Reading a nanobody's interface with a DUF995 protein

The target is a DUF995 domain-containing protein from Burkholderiales: MVMKTSMLLTAVCVALTMSAATAQARVKPRTVTRVLIQEVGKSDDEDLREGCKTFRVSRNDVARFFLKAYPVPAKIGAHDRYSPCHAKGVVEFSDNTRGHWKISSGGTGTLYWDTGDVVTLFYPGYTWRDPFECTYGLSDQGEC

The starting binder is a 112-residue nanobody: EVQLVESGGGLVQAGGSLRLSCVASGITSSLNVLAWYRQPPGNERDWVATIFGGNTFYADSVKGRFTVSRDNAKNTLYLQMNSLEPEDTATYYCWDFDRSIWGQGTLVTVSS

Predicted structure:
């Protein structure tokens, strides 16, 4: 009587766990399907606006950012990786999710999802020029 | 097919206010990314503001003076423009991100 009851409970738990694992194994990575650039070469600091006019990102730069960047605490963008220049726009992914973004010239960015969720991202491999990289000590290769 | 129609433009003195409307008609989705752009005389279109989910985003030149909002029941996008300056003189267009369509525009003239 006890052994039969224990076997039934074990079989149910195993079936539930196998179903969950199978579903997770088939998730495809999403890709960037659309990029809109709304502003480039801007700064929140009025004194730095002129110097920021040379900061530009291409649609490919933005697509690569959202493909390669990883989530970080907001303080990384505000302090550790701060740079004064930014661009703004919209991004759409292959699953039809969308976000409004602000990318800093120092390789950080903020993504505002259409759901209202917000994430801070960092892509240290950016290839665009940061006009203020030397001023804020962001050169990883000693170019300054 | 979706059509966008702007209205509410006109002549206003510097320091004044206007409220622009953009009415969307036709088959619309429940989620839209809608924006205002403006084209000053003899210049290219510049981004002004975006409404996106529950969030609003503004160009630096209009931040604090302009407010974008929408009424989903009326399929209408609004732009409240306060403290208008002569540099705000432009044709104002609304834009639908999902469909890549523009309205016909409404002219705003700000006199000094």
């Amino acid at each position: 009587m006890v052994m039969k009851t224990s076997m039934l409970l074990t079989a149910v738990c195993v079936a539930l766990t196998m179903s969950a694992a199978t579903a997770q194994a088939r998730v495809k990575p999403r890709t960037v399907t659309r990029v809109l650039i709304q502003e480039v070469g801007k700064s929140d600091d009025e004194d730095l606006r002129e110097g920021c006019k040379t900061f530009r990102v291409s649609r490919n730069d933005v697509a690569r950012f959202f493909l390669k960047a990883y989530p970080v605490p907001a303080k990384i963008g505000a302090h550790d990786r701060y740079s004064p220049c930014h661009a703004k726009g919209v991004v759409e992914f292959s699953d039809n999710t969308r976000g409004h973004w602000k990318i800093s010239s120092g390789g950080t960015g903020t993504l505002y999802w259409d759901t209202g969720d917000v994430v801070t991202l960092f892509y240290p491999g950016y290839t665009w020029r940061d006009p203020f990289e030397c001023t804020y000590g962001l050169s990883d290769q000693g170019e300054c | 097919e979706v059509q966008l129609v702007e209205s509410g433009g006109g002549l206003v003195q510097a320091g004044g206010s206007l409220r622009l409307s953009c009415v969307a008609s036709g088959i619309t989705s429940s989620l839209n990314v809608l924006a205002w752009y403006r084209q000053p005389p003899g210049n290219e279109r510049d981004w002004v503001a975006t409404i996106f989910g529950g969030n609003t985003f503004y160009a630096d030149s209009v931040k604090g003076r302009f407010t974008v909002s929408r009424d989903n029941a009326k399929n209408t996008l609004y732009l409240q423009m306060n403290s208008l300056e002569p540099e705000d003189t432009a044709t104002y267009y609304c834009w639908d991100f999902d469909r890549s369509i523009w309205g016909q525009g409404t002219l705003v003239t700000v006199s000094s």

The site lies mainly on the target's strands, where charged residues such as Arg34, Glu39, Lys88 and Arg98 mingle with Leu36, Val90, His100 and Tyr112. Numbering runs sequentially along each chain, without an antibody scheme. All structures and binding changes here come from a model's predictions, not from measurements. Each mutant is compared with the baseline, the best design so far.

Does Gly53Arg + Asn55Arg + Phe97Met improve predicted binding? In CDR2, Gly53 grazes target Asp114, and Asn55 grazes target Trp113 and Gly116. In CDR3, Phe97 lies against target Arg34, Leu36, Val90, Glu92 and Arg98, and its backbone hydrogen-bonds to Arg34. No, this is a regression, and the model cannot place the mutant reliably. Losing such a well-connected ring may matter, but three simultaneous changes leave the cause open.

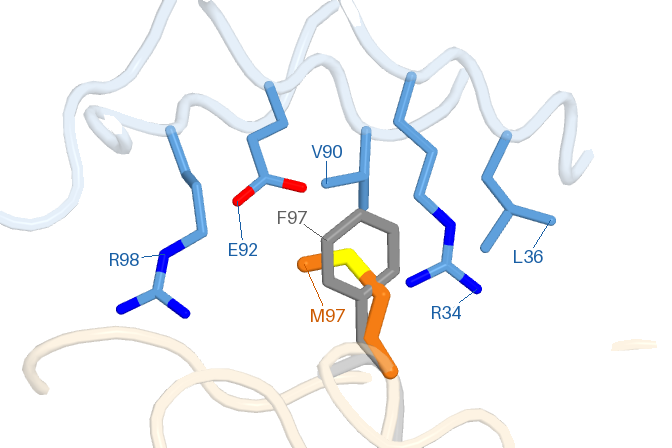
Phe97Met overlaid on the baseline pose by target Arg34, Leu36, Val90, Glu92 and Arg98, with the old side chain gray, the new one orange and the target blue. Each close-up shows one of several predicted models, with close polar atoms joined by dashes; the text counts only contacts that most of the models share.

Phe57, in CDR2, rests on target His100 and Tyr112. Should Phe57Asn bind better or worse? Worse; predicted binding drops, and the docking becomes uncertain. A small polar amide probably cannot replace a flat face against two aromatic neighbors.

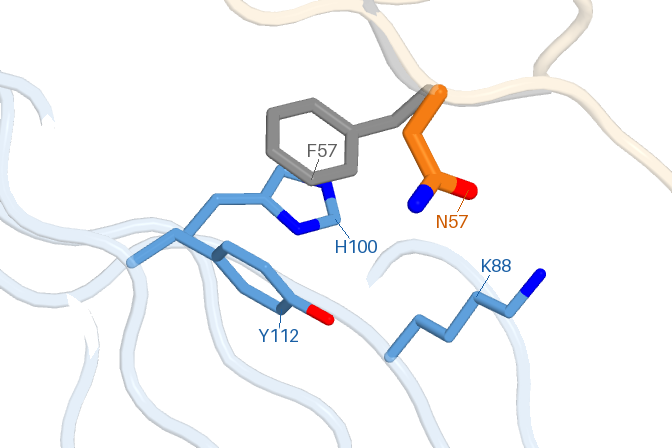
Phe57Asn overlaid on the baseline pose near target Lys88, His100 and Tyr112.

What does Phe57Trp, a larger ring at the same spot, do to affinity? Predicted affinity decreases, again without a dependable pose. Aromatic character alone seems insufficient, so size and shape likely count too.

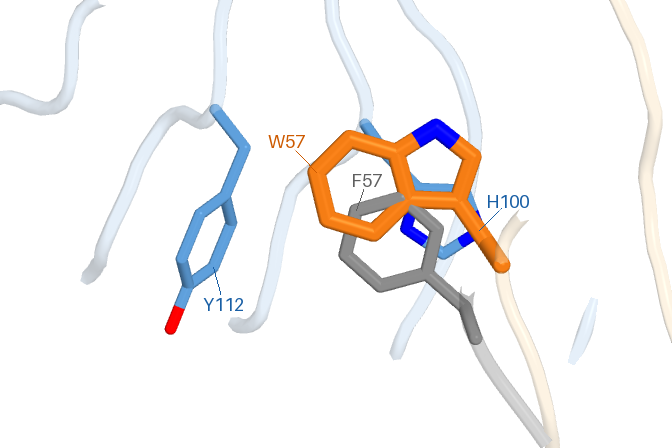
Phe57Trp beside target His100 and Tyr112.

Is Val33Gln an improvement, given that this CDR1 valine leans on target Arg98? No, the model predicts a regression and settles on no clear binding mode. Glutamine could hydrogen-bond to arginine, but this contact may prefer a compact, nonpolar group.

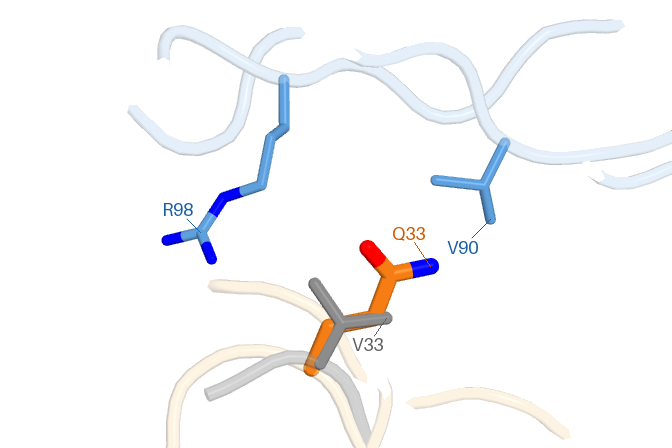
Val33Gln overlaid on the baseline pose near target Val90 and Arg98.

Leu31 has no lasting target contact, Phe57 sits on target His100 and Tyr112, and Ala59 brushes target Glu39. Would Leu31Met + Phe57Thr + Ala59Gln bind better or worse? Worse, by prediction, with the placement left in doubt. The missing ring is a plausible cause, though it is not isolated here.

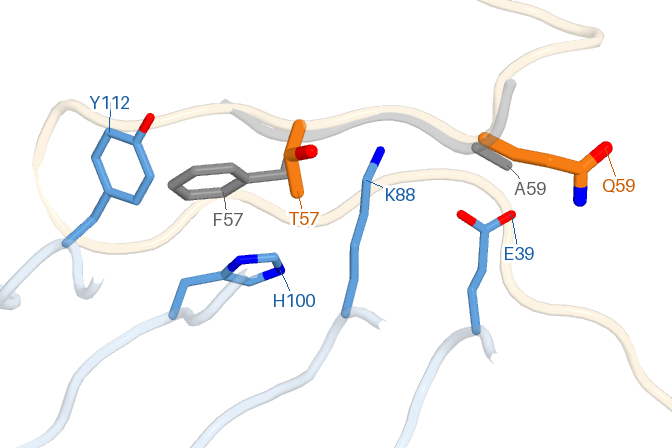
Phe57Thr and Ala59Gln overlaid on the baseline pose near target Glu39, Lys88, His100 and Tyr112.

How does Ala59Gly, removing the CDR2 methyl group next to target Glu39, affect affinity? Predicted affinity increases, and this mutant becomes the baseline. Gly59 still only brushes Glu39, so the contacts do not explain the gain. Extra room or backbone freedom might.

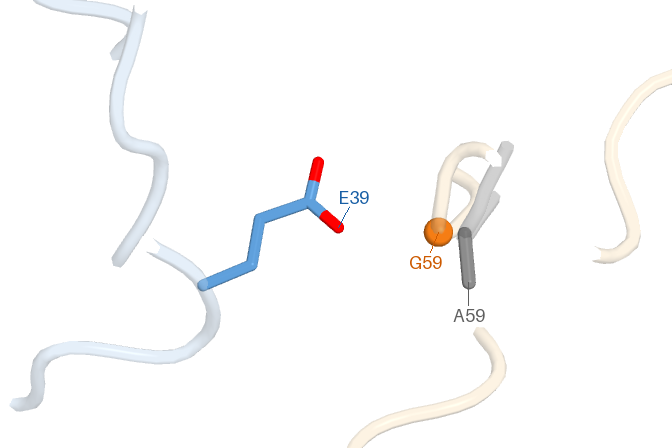
Ala59Gly beside target Glu39.

Ser100, in CDR3, hydrogen-bonds to target Arg34. Does Ser100Ala improve on that? No, it is a predicted regression. Alanine keeps only a faint contact with Arg34, suggesting that the lost hydroxyl is useful in this setting.

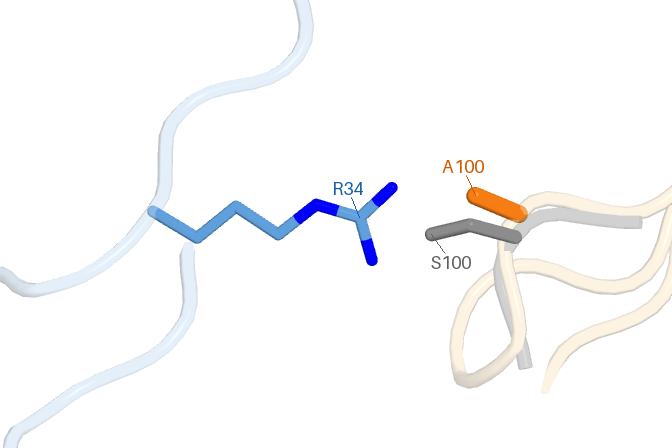
Ser100Ala beside target Arg34.

Is Phe97Leu better or worse, where the baseline's ring covers target Arg34, Leu36, Val90 and Glu92? Much worse; predicted binding falls steeply and no trustworthy pose remains. Leucine is hydrophobic too, but probably lacks the breadth to span this patch.

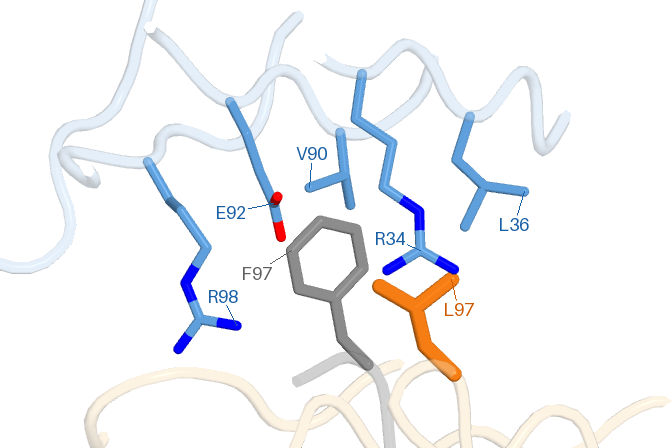
Phe97Leu among target Arg34, Leu36, Val90, Glu92 and Arg98.

Phe52, in CDR2, contacts target Arg98, Gly99, His100, Trp113 and Asp114. What is the effect of Phe52Met? Predicted affinity increases greatly, giving a new baseline. Methionine gives up target Trp113, keeps the other contacts and reaches target Val90. Its flexible chain likely follows this surface better than a rigid ring.

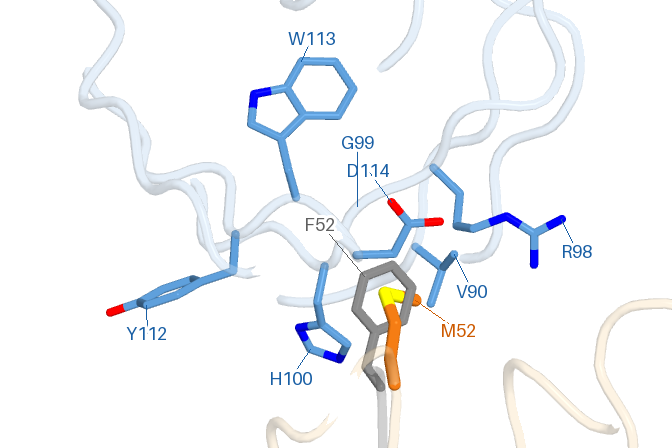
Phe52Met among target Val90, Arg98, Gly99, His100, Tyr112, Trp113 and Asp114.

Does Asn32Leu + Gly53Thr + Phe57Arg represent an improvement? Asn32 and Gly53 lightly touch target Arg98 and Asp114, respectively, while Phe57 meets target His100 and Tyr112. No, the prediction is a large regression, without a reliable complex. Trading the ring for a charge is one suspect among the three.

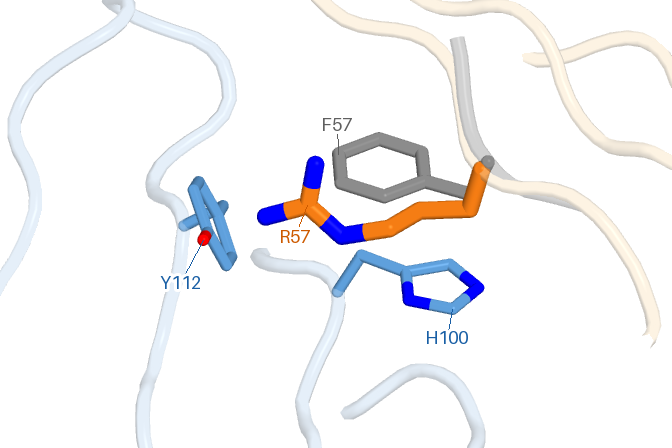
Phe57Arg overlaid on the baseline pose near target His100 and Tyr112.

Binder Tyr58 makes a backbone hydrogen bond to target Lys88. Binder Asp98 forms a salt bridge with target Arg98 but sits near the like-charged target Glu92, and Ser100 bonds to target Arg34. Should Tyr58Trp + Asp98Arg + Ser100Asn bind better or worse? Better; predicted binding improves, and all three changes enter the baseline.

Trp58 keeps the backbone bond, but Asn100 only grazes target Arg34, and the new arginine lies near the target's own Arg98. These local contacts hardly explain a gain. Elsewhere, framework Asp60 swaps its salt bridge from target Lys88 to target Arg49 and escapes the negative charge of target Glu39. That shift may help, though no single change can take the credit.

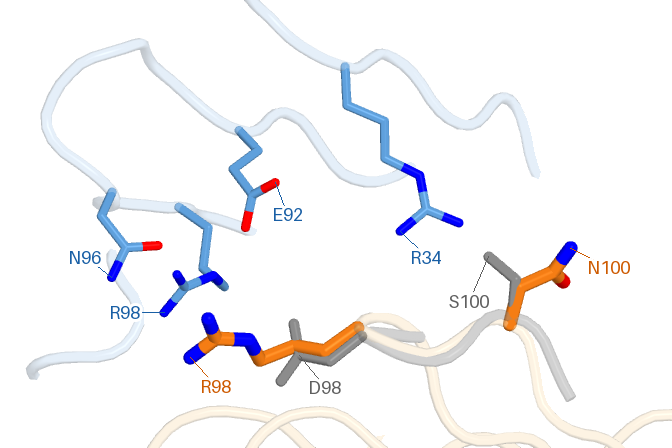
Asp98Arg and Ser100Asn near target Arg34, Glu92, Asn96 and Arg98.

What happens to affinity with Phe57Tyr + Trp58Arg + Arg98Phe? These replace the ring on target His100 and Tyr112, the residue whose backbone bonds to target Lys88, and the charge near target Arg98. Predicted affinity decreases sharply, and the pose is unresolved. An arginine at 58 could repel target Lys88, or the added hydroxyl at 57 could fit poorly.

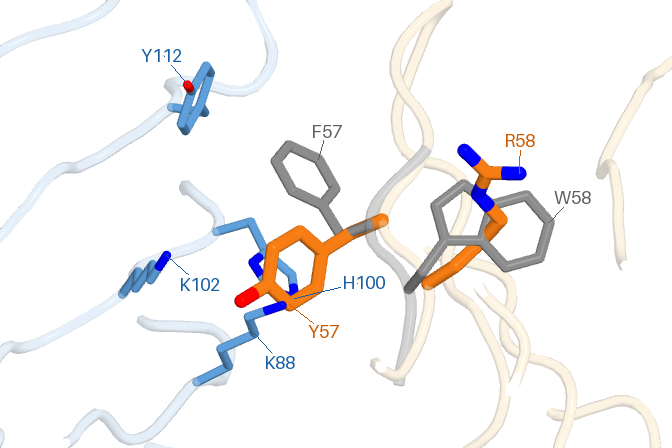
Phe57Tyr and Trp58Arg overlaid on the baseline pose near target Lys88, His100, Lys102 and Tyr112.

Is Gly59Asn an improvement at the light contact with target Glu39? No, it is a computed regression. Asparagine makes no firmer contact. Meanwhile binder Asp60 leaves target Lys42 and Arg49 and returns to Lys88, close to Glu39. A side chain at 59 seems to disturb its neighbor's arrangement.

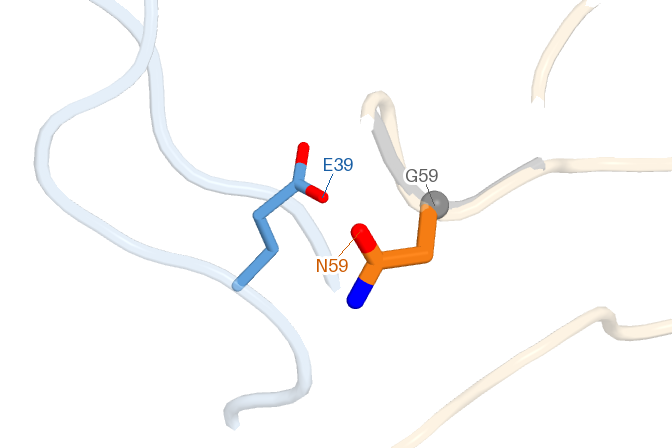
Gly59Asn beside target Glu39.

Gly53 skims target Asp114 and Gly116, Gly59 skims target Glu39, and binder Arg98 lies near target Arg98. Would Gly53Asn + Gly59Ser + Arg98Gly bind better or worse? Worse; modelled binding drops. Asn53 gains a hydrogen bond to the backbone of target Asp114, Ser59 gains one to target Glu39, and Gly98 removes the like-charge pairing. Yet binder Asp60 again loses target Arg49 and approaches Glu39, which may outweigh those gains.

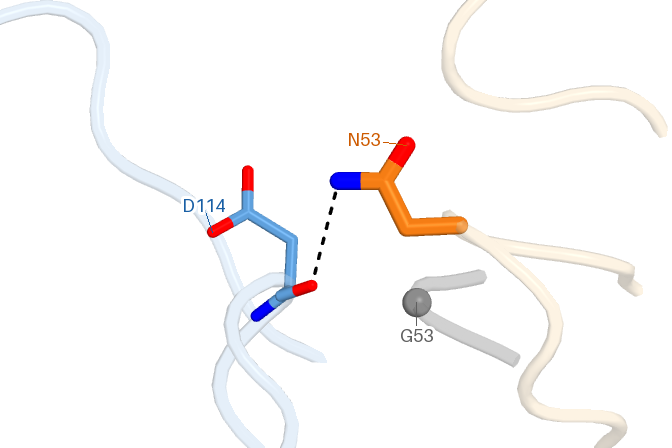
Gly53Asn beside target Asp114.

How does Val33Met + Thr50Ile + Asn55His affect affinity? Val33 touches target Arg98, Thr50 in CDR2 hydrogen-bonds to target Gln38 and rests on His100, and Asn55 grazes target Tyr112 and Gly116. Predicted affinity decreases greatly, with no convincing placement. Isoleucine cannot make threonine's hydrogen bond, and methionine may crowd position 33, but their effects cannot be separated.

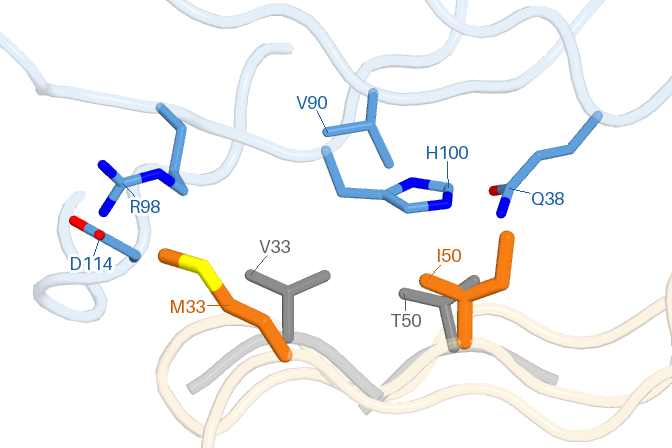
Thr50Ile and Val33Met overlaid on the baseline pose near target Gln38, Val90, Arg98, His100 and Asp114.

Does Gly59Lys, putting a positive charge where glycine brushes target Glu39, improve binding? No, the model predicts a large regression. Lysine does lie against Glu39 and form a salt bridge, but binder Asp60 once more abandons target Lys42 and Arg49 for Lys88, near Glu39. A new ion pair can apparently cost more in its surroundings than it earns.

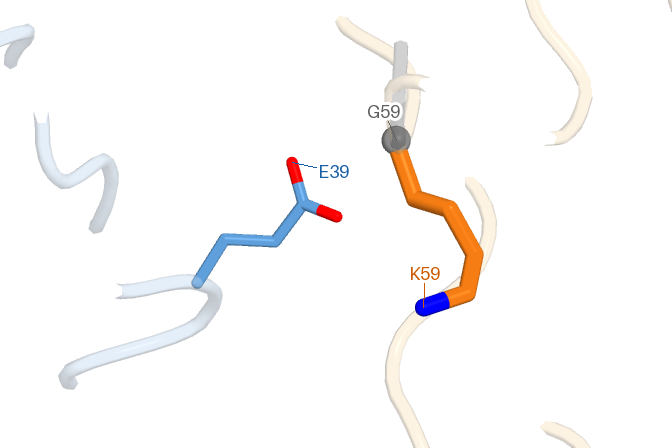
Gly59Lys beside target Glu39.

Thr50 bonds to target Gln38, Phe57 rests on target His100 and Tyr112, and Phe97 covers the patch around target Leu36. Is Thr50Val + Phe57Leu + Phe97His better or worse? Far worse in the prediction, which finds no secure pose. A hydroxyl and two phenyl rings disappear together, and any of them could matter.

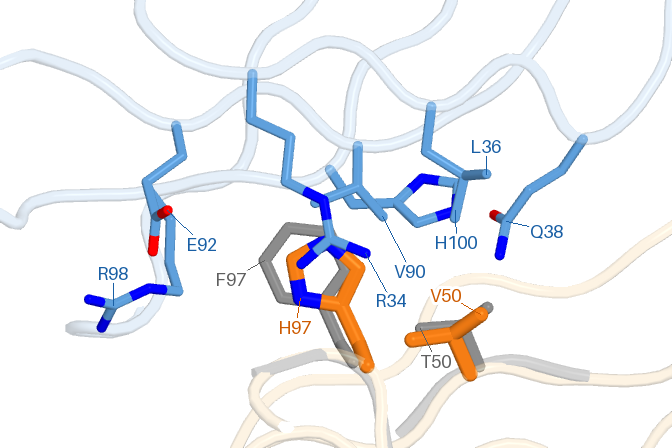
Phe97His and Thr50Val overlaid on the baseline pose near target Arg34, Leu36, Gln38, Val90, Glu92, Arg98 and His100.

What is the effect of Phe97Gly, deleting the side chain that lies on target Arg34, Leu36, Val90 and Glu92? Predicted affinity decreases steeply, and the docking is unreliable. Glycine could still offer the backbone hydrogen bond to Arg34, so the ring itself appears necessary.

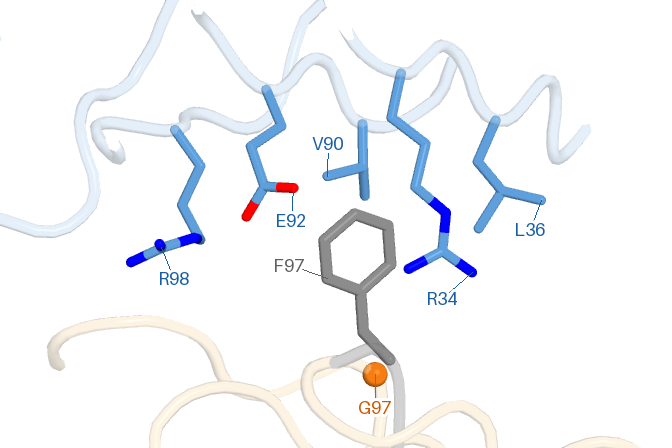
Phe97Gly overlaid on the baseline pose near target Arg34, Leu36, Val90, Glu92 and Arg98.

The best design overall carries Phe52Met + Tyr58Trp + Ala59Gly + Asp98Arg + Ser100Asn. It is predicted to bind far better than the starting nanobody, with a confidently modelled interface: EVQLVESGGGLVQAGGSLRLSCVASGITSSLNVLAWYRQPPGNERDWVATIMGGNTFWGDSVKGRFTVSRDNAKNTLYLQMNSLEPEDTATYYCWDFRRNIWGQGTLVTVSS

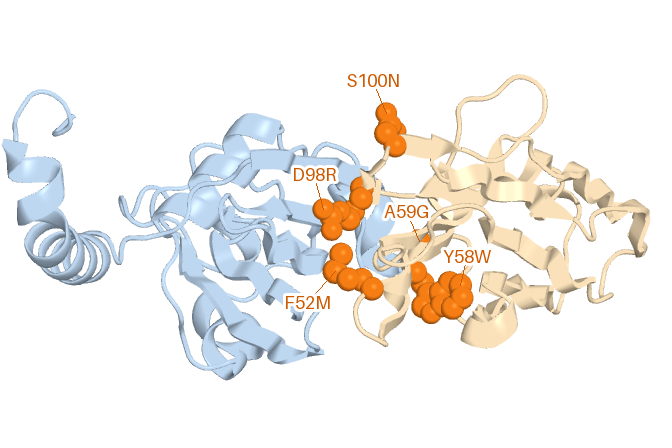
The final complex, with the target pale blue, the binder pale orange and side chains that differ from the start as orange spheres.

For this target, the predictions favor phenylalanine at two binder positions: 97, over target Arg34, Leu36, Val90 and Glu92, and 57, against target His100 and Tyr112. They favor flexible methionine at 52, reaching target Val90, compact valine at 33 and glycine at 59. Thr50 with its bond to target Gln38 looks worth keeping, although it is never changed alone. Trp58, Arg98 and Asn100 in the binder are supported only as a set, which accompanies the pairing of binder Asp60 with target Arg49. Framework Trp47 and CDR3 Trp95 add further packing but are untested.

The predictions argue against replacing either key phenylalanine, lengthening position 33, placing alanine at 100 or restoring a side chain at 59, even one that bonds to target Glu39. Shape and fit appear to matter more here than added hydrogen bonds or salt bridges.